# Mutating a nanobody against a RelE/ParE family toxin

The target is a type II toxin-antitoxin system RelE/ParE family toxin from Agarilytica rhodophyticola.

Target sequence: MYKLRPLALQDTDNIYLYSVSEFGAVVGEKYYNDIFDAFELLSTRPELGKNHQAAANLKSFPCRSHVIFYRIVAGGIVVSRVLHKSMDVERHI

Starting nanobody, numbered sequentially along the chain: QVQLVESGGGSVQAGGSLRLSCAASGKNSHLSQYGWFRQAPGKEREGVAALIRVSGKTYYADSVKGRFTVSLDNAKNTVYLQMNSLKPEDTALYYCAAVHKILTLPFNPKLYAYWGQGTQVTVSA

Modelled complex:
């Protein structure tokens, strides 16, 4: 099981809009769906991410040109953000 | 967990209108794609309409095009199906469905993760 915090949901919405605008519907929808496949993977194998110093119990996992930031909880994960790998994590966490 | 609750079903004469509602609640209840399906007695469940939340893109089965309209109220987290010019062949149990993916096959019910319990629509001749 996974849960998206409100900012993570907004991040995925923005990824959809940008990707479809830049690369067309087929590529953009595939990119968007790959992010959600990664949420499913992490919900069952939460240890795959790396510990991140920006916050206690924060983990990171790369997906495409983005990084998924999440915490492990009972029964799954909570996704905090999905940020482009070029972004300053400290300013966005 | 996501919960979907349909309402607005009932009986109506042919040519009449009904509006179905599907209220979504629970964690992650802002899904990527919504679908309306229906199942008449002795028939397979079939897709009726679908909507992508972010883009607002809609899909309709040929049998309902021009008569049915799917919409989403983001503030109420509620999906609607406006059904106009109803015919007896529209009689069915109508289901709301949703998923955290954008589907290339929007009317394949096996691809939807969350389902309501259904609301009955009966159209008299």
């Amino acid at each position: 099981m996974y849960k998206l915090r409100p900012l993570a949901l907004q991040d995925t919405d923005n990824i959809y809009l940008y990707s479809v605008s830049e690369f067309g519907a087929v590529v953009g929808e595939k990119y968007y769906n790959d992010i959600f496949d990664a949420f499913e993977l992490l919900s069952t194998r939460p240890e795959l991410g790396k510990n991140h110093q920006a916050a206690a119990n924060l983990k990171s996992f790369p997906c495409r040109s983005h990084v998924i930031f999440y915490r492990i909880v009972a029964g799954g994960i909570v996704v905090s953000r999905v940020l482009h790998k070029s972004m300053d994590v400290e300013r966005h966490i | 967990q996501v919960q979907l609750v349909e309402s607005g079903g009932g009986s109506v004469q042919a040519g009449g209108s009904l509006r179905l509602s599907c209220a979504a609640s629970g964690k992650n209840s802002h899904l990527s794609q919504y679908g309306w399906f229906r199942q008449a007695p002795g028939k397979e469940r079939e897709g009726v309409a679908a909507l992508i939340r972010v883009s607002g893109k809609t899909y309709y089965a040929d049998s309902v095009k021009g008569r049915f309209t799917v919409s989403l109220d983001n503030a109420k987290n509620t999906v609607y199906l406006q059904m106009n010019s109803l015919k007896p062949e529209d009689t069915a149990l109508y289901y709301c469905a949703a998923v955290h993916k954008i589907l290339t096959l929007p009317f394949n019910p096996k691809l939807y993760a969350y389902w309501g319990q259904g609301t009955q629509v009966t159209v008299s001749a």

All structures and binding effects here are computed, and none has been tested by experiment.

## Step 1: K27R and I102L

What follows from two conservative swaps, in CDR1 and CDR3?

Result: Predicted affinity falls, so the starting design remains the current lead. Like isoleucine, Leu102 rests against target Tyr16, Glu29 and Tyr32, with a backbone hydrogen bond to Asn33. Position 27 merely grazes the target either way. Binder His30 gains contact with target Leu4, but binder Asn28 loses its hydrogen bond to that residue's backbone, which may contribute.

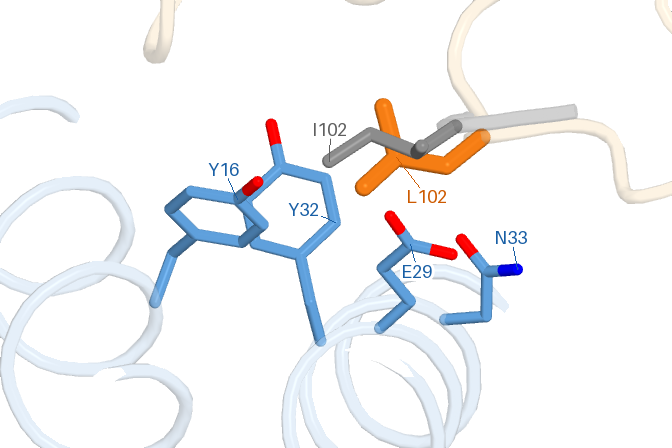
I102L beside target Tyr16, Glu29, Tyr32 and Asn33, with the old side chain gray, the new one orange and target residues blue. In every panel, a dashed line is a polar contact in that particular model; the description keeps to bonds found in a majority of the models.

## Step 2: N28T and R53Y

How does the nanobody fare with threonine in CDR1 and tyrosine in CDR2?

Result: It is a far poorer predicted binder, with no reliable placement on the target. In the current lead, Asn28 hydrogen-bonds to the backbone of target Tyr2 and Leu4 and touches Lys3, while Arg53 forms a salt bridge with target Asp13. Threonine lacks the amide and tyrosine lacks the charge, so either could be responsible.

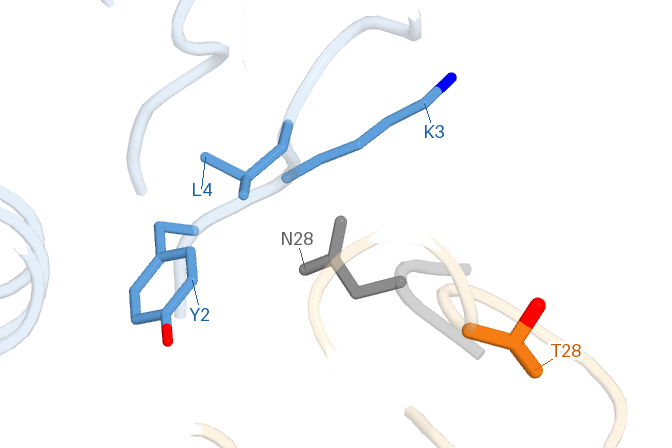
N28T near target Tyr2, Lys3 and Leu4, with the variant laid onto the earlier pose.

## Step 3: H30Q and I102F

What if CDR1 gives up a ring while CDR3 gains one?

Result: The predicted effect is strongly negative. Gln30 still touches target Leu9, and Phe102 keeps all of isoleucine's partners, so the contacts do not explain the drop.

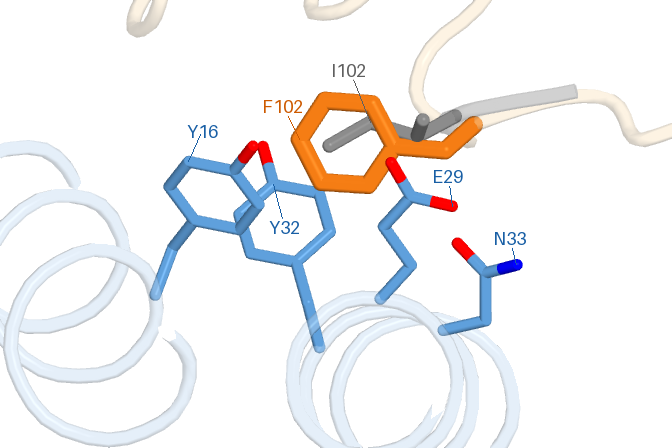
I102F with target Tyr16, Glu29, Tyr32 and Asn33.

## Step 4: N28T and V54S

What happens when threonine at 28 is paired with serine in CDR2?

Result: The pair is predicted to impair binding severely, and the complex cannot be modeled with confidence. Val54 had nestled against target Asp13, Tyr16 and Leu17. Small, polar serine probably covers this partly hydrophobic patch less well, but the Asn28 amide disappears too.

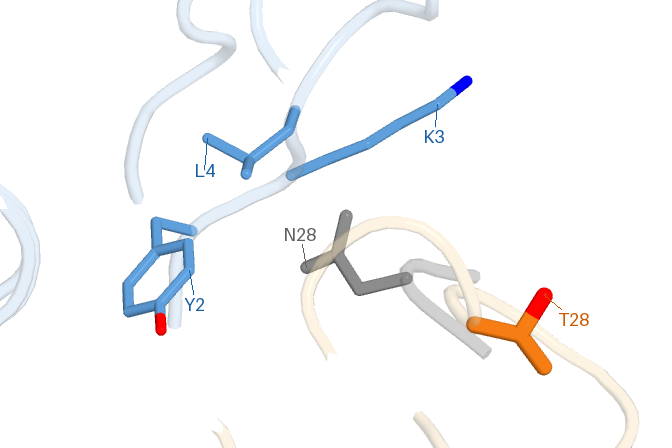
N28T overlaid on the earlier pose, near target Tyr2, Lys3 and Leu4.

## Step 5: H100W

How does a larger aromatic ring at this CDR3 position change things?

Result: Predicted affinity is about the same, and the current lead stays. Histidine lay against target Phe36, and tryptophan also reaches Tyr2 and Leu4. Binder Asn28 gains packing with target Leu4 but loses its hydrogen bond to the Tyr2 backbone, so gains and losses may cancel.

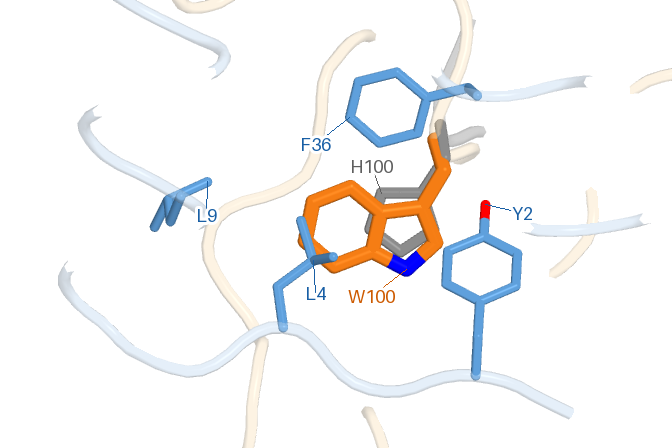
H100W among target Tyr2, Leu4, Leu9 and Phe36.

## Step 6: S32T

What does an added methyl group do in CDR1?

Result: The variant is expected to be a weaker binder. Both serine and threonine touch target Tyr32 and hydrogen-bond to it. The unchanged contacts offer no explanation, though the site may have little room for extra bulk.

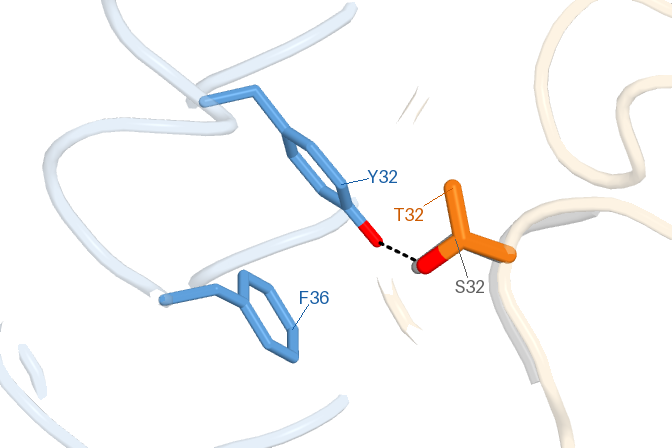
S32T beside target Tyr32 and Phe36.

## Step 7: K101E and I102V

What comes of reversing a CDR3 charge and shortening its neighbor?

Result: Predicted affinity falls sharply, and no dependable pose emerges. Lys101 had lain along target Asn33 and formed a salt bridge with Asp37, which glutamate would be expected to repel. Valine also offers target Tyr16 and Tyr32 less surface than isoleucine, so the charge cannot take sole blame.

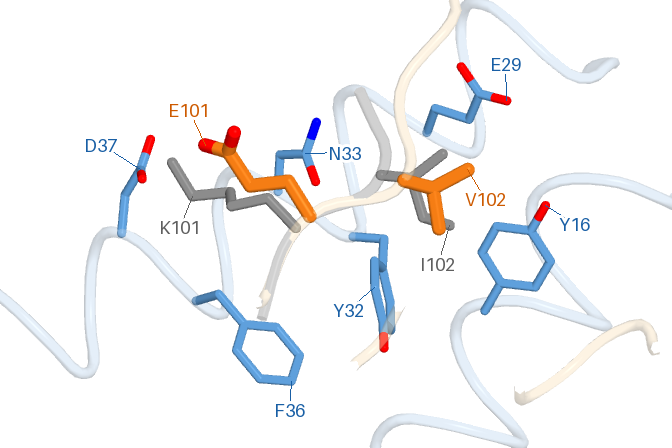
I102V and K101E with target Tyr16, Glu29, Tyr32, Asn33, Phe36 and Asp37.

## Step 8: R53G and I102L

How does glycine in CDR2 combine with leucine at 102?

Result: The design is expected to be a much weaker binder, and its position on the target is uncertain. Glycine cannot replace arginine's salt bridge to target Asp13. Leu102 kept its contacts in step 1, which suggests that losing Arg53 is the larger problem.

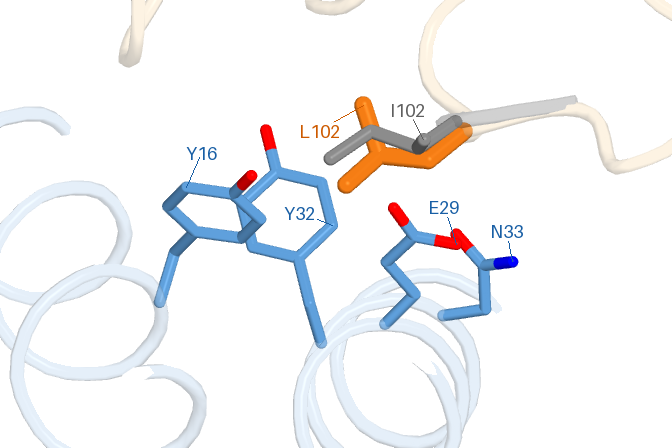
I102L next to target Tyr16, Glu29, Tyr32 and Asn33.

## Step 9: H100N and K101R

What do asparagine and arginine do side by side in CDR3?

Result: They are predicted to improve binding, and this design becomes the current lead. Asn100 keeps histidine's contact with target Phe36 and adds a hydrogen bond to Tyr2. Arg101 preserves lysine's packing on target Asn33 and its salt bridge to Asp37. Either the new hydrogen bond or arginine's broader charged group could help.

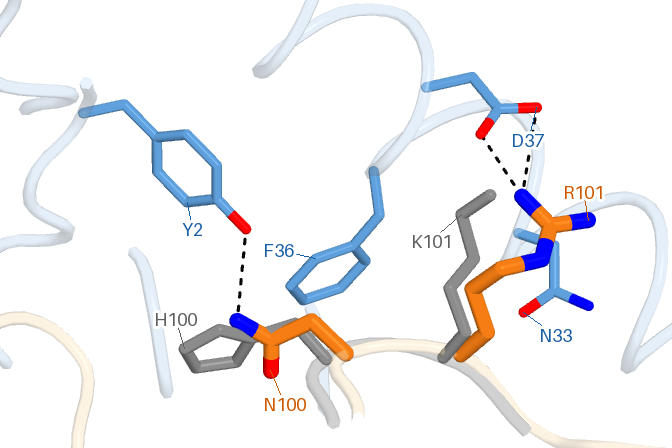
K101R and H100N with target Tyr2, Asn33, Phe36 and Asp37.

## Step 10: L103Y and L111N

What is the effect of replacing two CDR3 leucines?

Result: The predicted effect is positive, and both mutations join the current lead. Neither leucine touched the target steadily. Tyr103 only brushes target Glu29 and Asn33, and Asn111 makes no lasting contact.

Elsewhere, binder Arg101 reaches target Phe36, and the backbone of binder Thr104 hydrogen-bonds to Glu29. Binder Asn28, Ser55 and Asn100 lose their links to target Lys3, Tyr16 and Tyr2, respectively. The benefit may be indirect, through the way the loop settles.

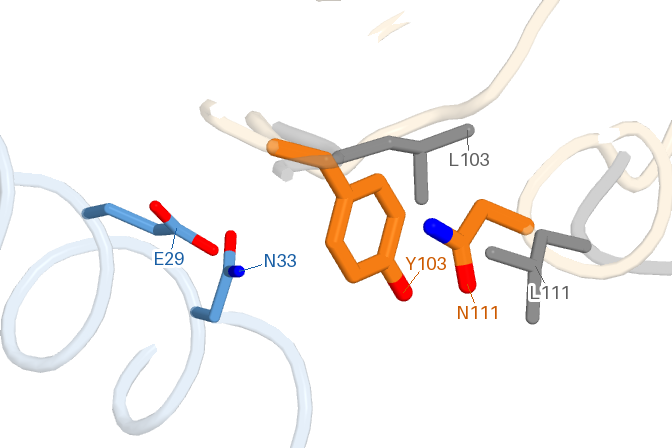
L103Y and L111N, shown with target Glu29 and Asn33.

## Step 11: R53K and R101E

What if one arginine becomes lysine and another becomes glutamate?

Result: The variant is a much poorer predicted binder, without a trustworthy pose. Lys53 could in principle still pair with target Asp13. Glu101 replaces the salt bridge to target Asp37 with a like charge, making it the likelier cause, as in step 7.

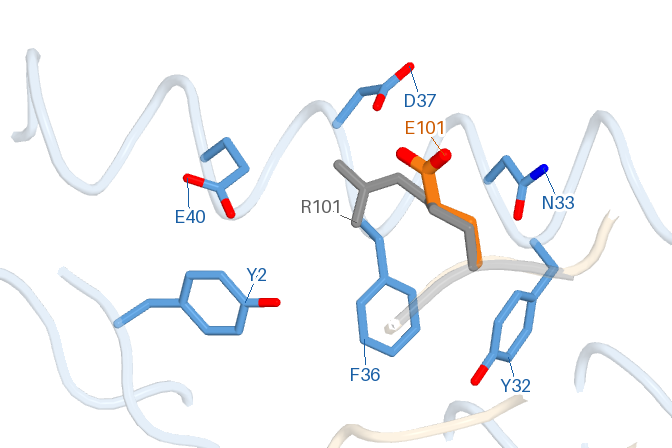
R101E laid onto the earlier pose, with target Tyr2, Tyr32, Asn33, Phe36, Asp37 and Glu40.

## Step 12: H30Y

How does tyrosine compare with histidine at this CDR1 position?

Result: Predicted affinity rises, and Tyr30 is carried into the current lead. Histidine had only skimmed target Leu9. Tyrosine lies against Tyr2, Lys3, Leu4 and Leu9 and hydrogen-bonds to the Leu4 backbone. A ring tipped with a hydroxyl seems well suited to hydrophobic side chains beside a strand's polar backbone.

Binder Arg101 adds a salt bridge to target Glu40. Binder Asn28 trades its hydrogen bond to the target Tyr2 backbone for packing on Lys3, while Asn100 leaves target Phe36 and regains its bond to Tyr2.

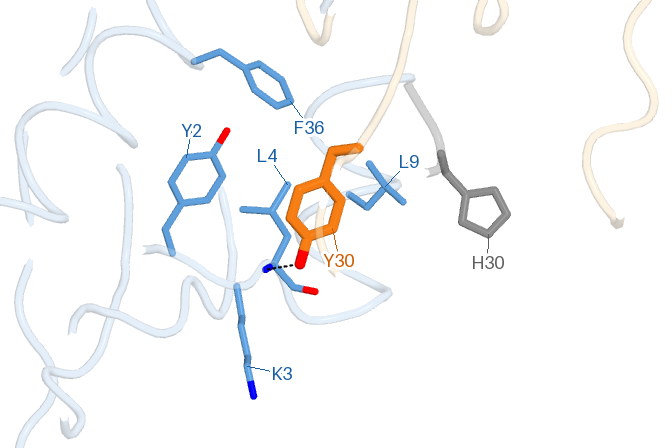
H30Y with target Tyr2, Lys3, Leu4, Leu9 and Phe36, the old binder laid onto the new pose.

## Step 13: R53Y and R101Y

What happens with tyrosines in place of both arginines?

Result: The predicted effect is heavily negative, and no convincing complex forms in the model. Neutral rings cannot reproduce the salt bridges from Arg53 to target Asp13 or from Arg101 to target Asp37 and Glu40. These acidic patches probably need positive partners.

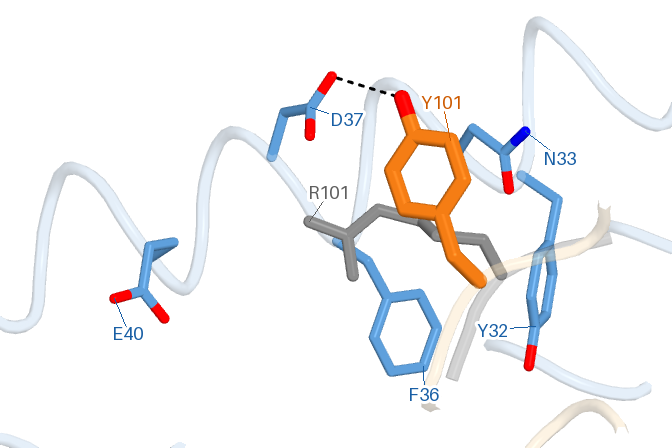
R101Y beside target Tyr32, Asn33, Phe36, Asp37 and Glu40.

## Step 14: N28T and Y103L

How does threonine at 28 fare alongside a return to leucine at 103?

Result: Predicted affinity falls steeply. Thr28 loses asparagine's contact with target Lys3, and Leu103 lacks tyrosine's light touch on Glu29 and Asn33. Binder Ile102 picks up target Glu29, but Tyr30 loses Leu9, and Arg101 loses Phe36 and Glu40. These peripheral residues may help position the central ones.

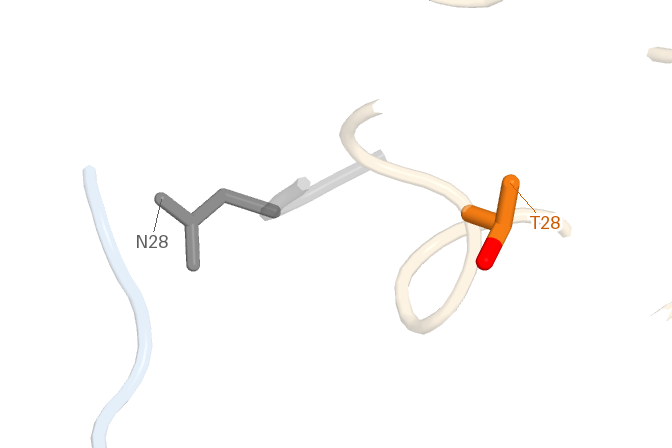
N28T with the old binder laid onto the new pose and no target residue close enough to draw.

## Step 15: S32H

What does histidine do in place of this CDR1 serine?

Result: It is predicted to impair binding. Serine was packing against target Tyr32, and histidine adds a hydrogen bond there and reaches Phe36. Binder Tyr103 and Thr104 also gain packing on target Glu29 and Val26, respectively. However, binder Tyr30 loses target Leu9, and Asn100 loses its bond to Tyr2. Together with step 6, this suggests that position 32 is best kept small.

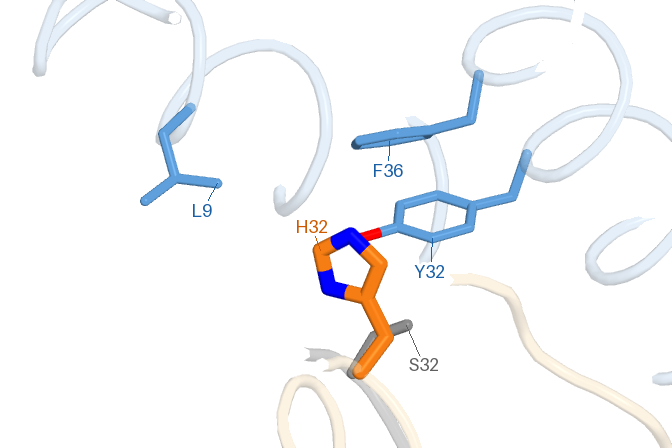
S32H among target Leu9, Tyr32 and Phe36.

## Step 16: Y30E and R101L

What follows from an acid in CDR1 and a leucine in CDR3?

Result: The design is expected to be a far weaker binder, and its docking is unreliable. Glutamate is an unlikely substitute for Tyr30's ring against target Leu4 and Leu9, and leucine cannot form Arg101's salt bridges to Asp37 and Glu40. Either loss could matter.

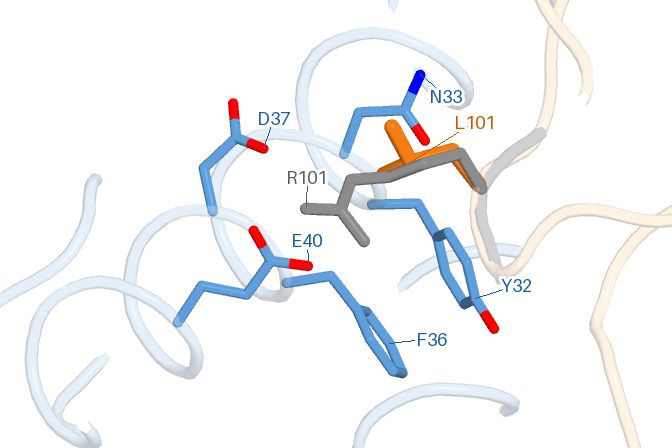
R101L superimposed on the earlier pose, near target Tyr32, Asn33, Phe36, Asp37 and Glu40.

## Step 17: Y30W and N100V

How do more hydrophobic residues behave at 30 and 100?

Result: The variant is a poorer predicted binder. Trp30 only grazes target Leu9, giving up tyrosine's packing and hydrogen bond along the strand. Val100 touches target Tyr2 without asparagine's hydrogen bond. Binder Arg101 gains a hydrogen bond to target Asn33 but loses Glu40, among other shifts. Ring size alone does not appear to be what position 30 needs.

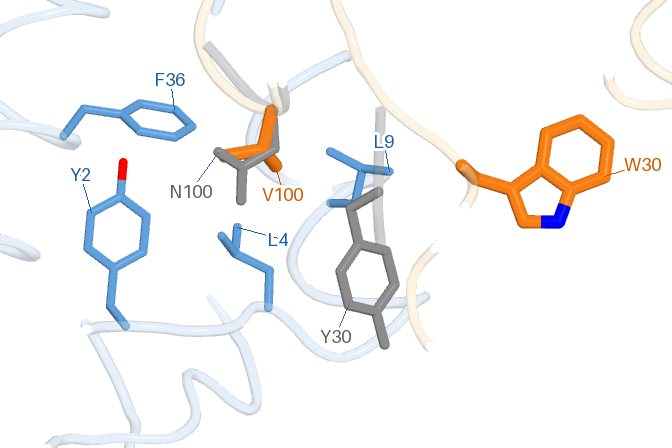
Y30W and N100V with target Tyr2, Leu4, Leu9 and Phe36, the old binder laid onto the new pose.

## Step 18: I102S and L105D

What about making CDR3 more polar with serine and aspartate?

Result: Predicted affinity falls. Ser102 keeps isoleucine's contacts with target Tyr16, Tyr32 and Asn33 and adds a hydrogen bond to Glu29, while binder Thr104 loses one to that glutamate. Position 105 makes no steady contact before or after. Serine may cover the tyrosines less well, or aspartate may be unwelcome near an acidic surface.

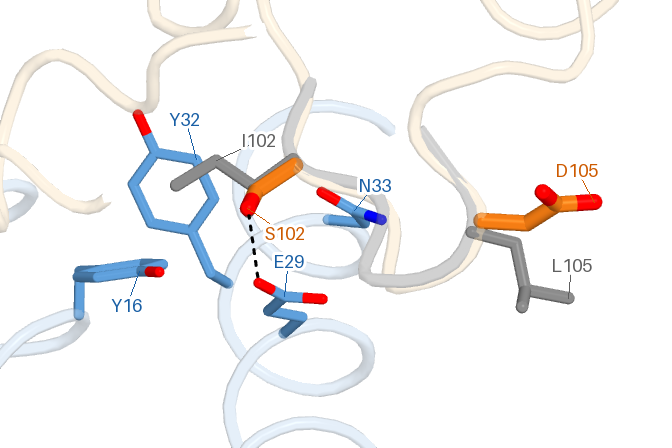
I102S and L105D, shown with target Tyr16, Glu29, Tyr32 and Asn33.

## Step 19: Y30I and R101N

What do isoleucine at 30 and asparagine at 101 bring?

Result: They are predicted to impair binding greatly. Of tyrosine's target partners, Ile30 keeps only Leu9. Asn101 still touches target Asn33 but loses Phe36 and the salt bridges to Asp37 and Glu40. Binder Thr104 also slips off target Ala25. The shorter side chains probably weaken both patches.

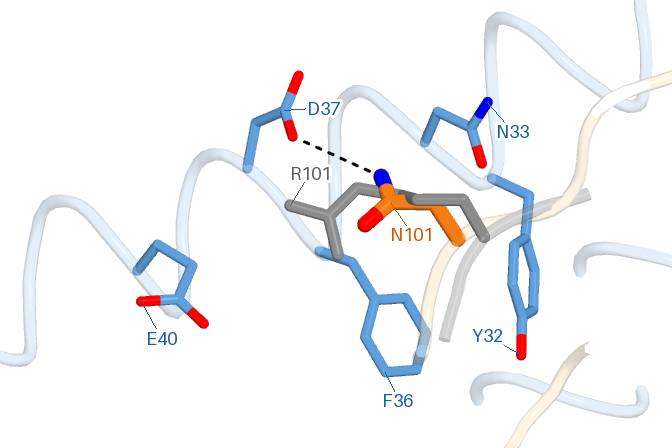
R101N with target Tyr32, Asn33, Phe36, Asp37 and Glu40.

## The final design

The best design is the one from step 12, carrying H30Y, H100N, K101R, L103Y and L111N. It is expected to be a much stronger binder than the starting nanobody, and its interface is modeled with confidence.

Final sequence: QVQLVESGGGSVQAGGSLRLSCAASGKNSYLSQYGWFRQAPGKEREGVAALIRVSGKTYYADSVKGRFTVSLDNAKNTVYLQMNSLKPEDTALYYCAAVNRIYTLPFNPKNYAYWGQGTQVTVSA

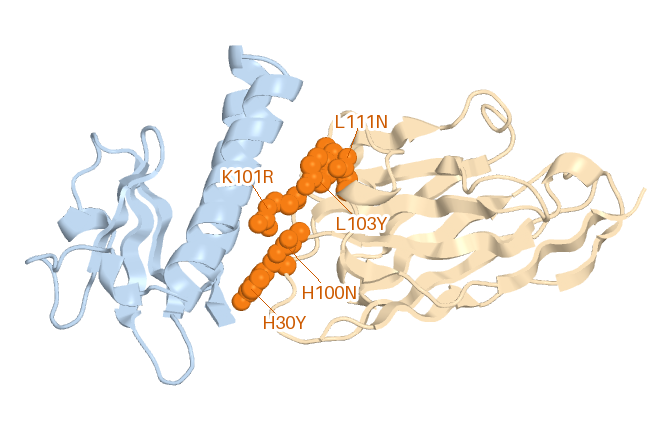
The final complex, with the target pale blue, the binder pale orange and side chains that differ from the start as orange spheres.

## What this target wants from a binder

The predictions favor positive charge at binder positions 53 and 101, with arginines facing target Asp13 and the Asp37 and Glu40 pair. They favor tyrosine at 30, the clearest single gain, to pack along target Tyr2 to Leu4 and hydrogen-bond to the backbone.

Around these, they favor hydrophobic Val54 and Ile102 against target Tyr16, a small serine at 32 against target Tyr32, and asparagines at 28 and 100 beside target Lys3 and Tyr2. Binder Thr104 hydrogen-bonds to target Glu29, possibly helped by the Tyr103 and Asn111 pair. Apart from position 32, this support comes from contacts and paired mutations, so it is less certain.

The predictions argue against neutral or acidic residues at 101, loss of the charge at 53, threonine at 28 and extra bulk at 32. Added contacts alone are a poor guide, since they can come at the expense of a neighbor's.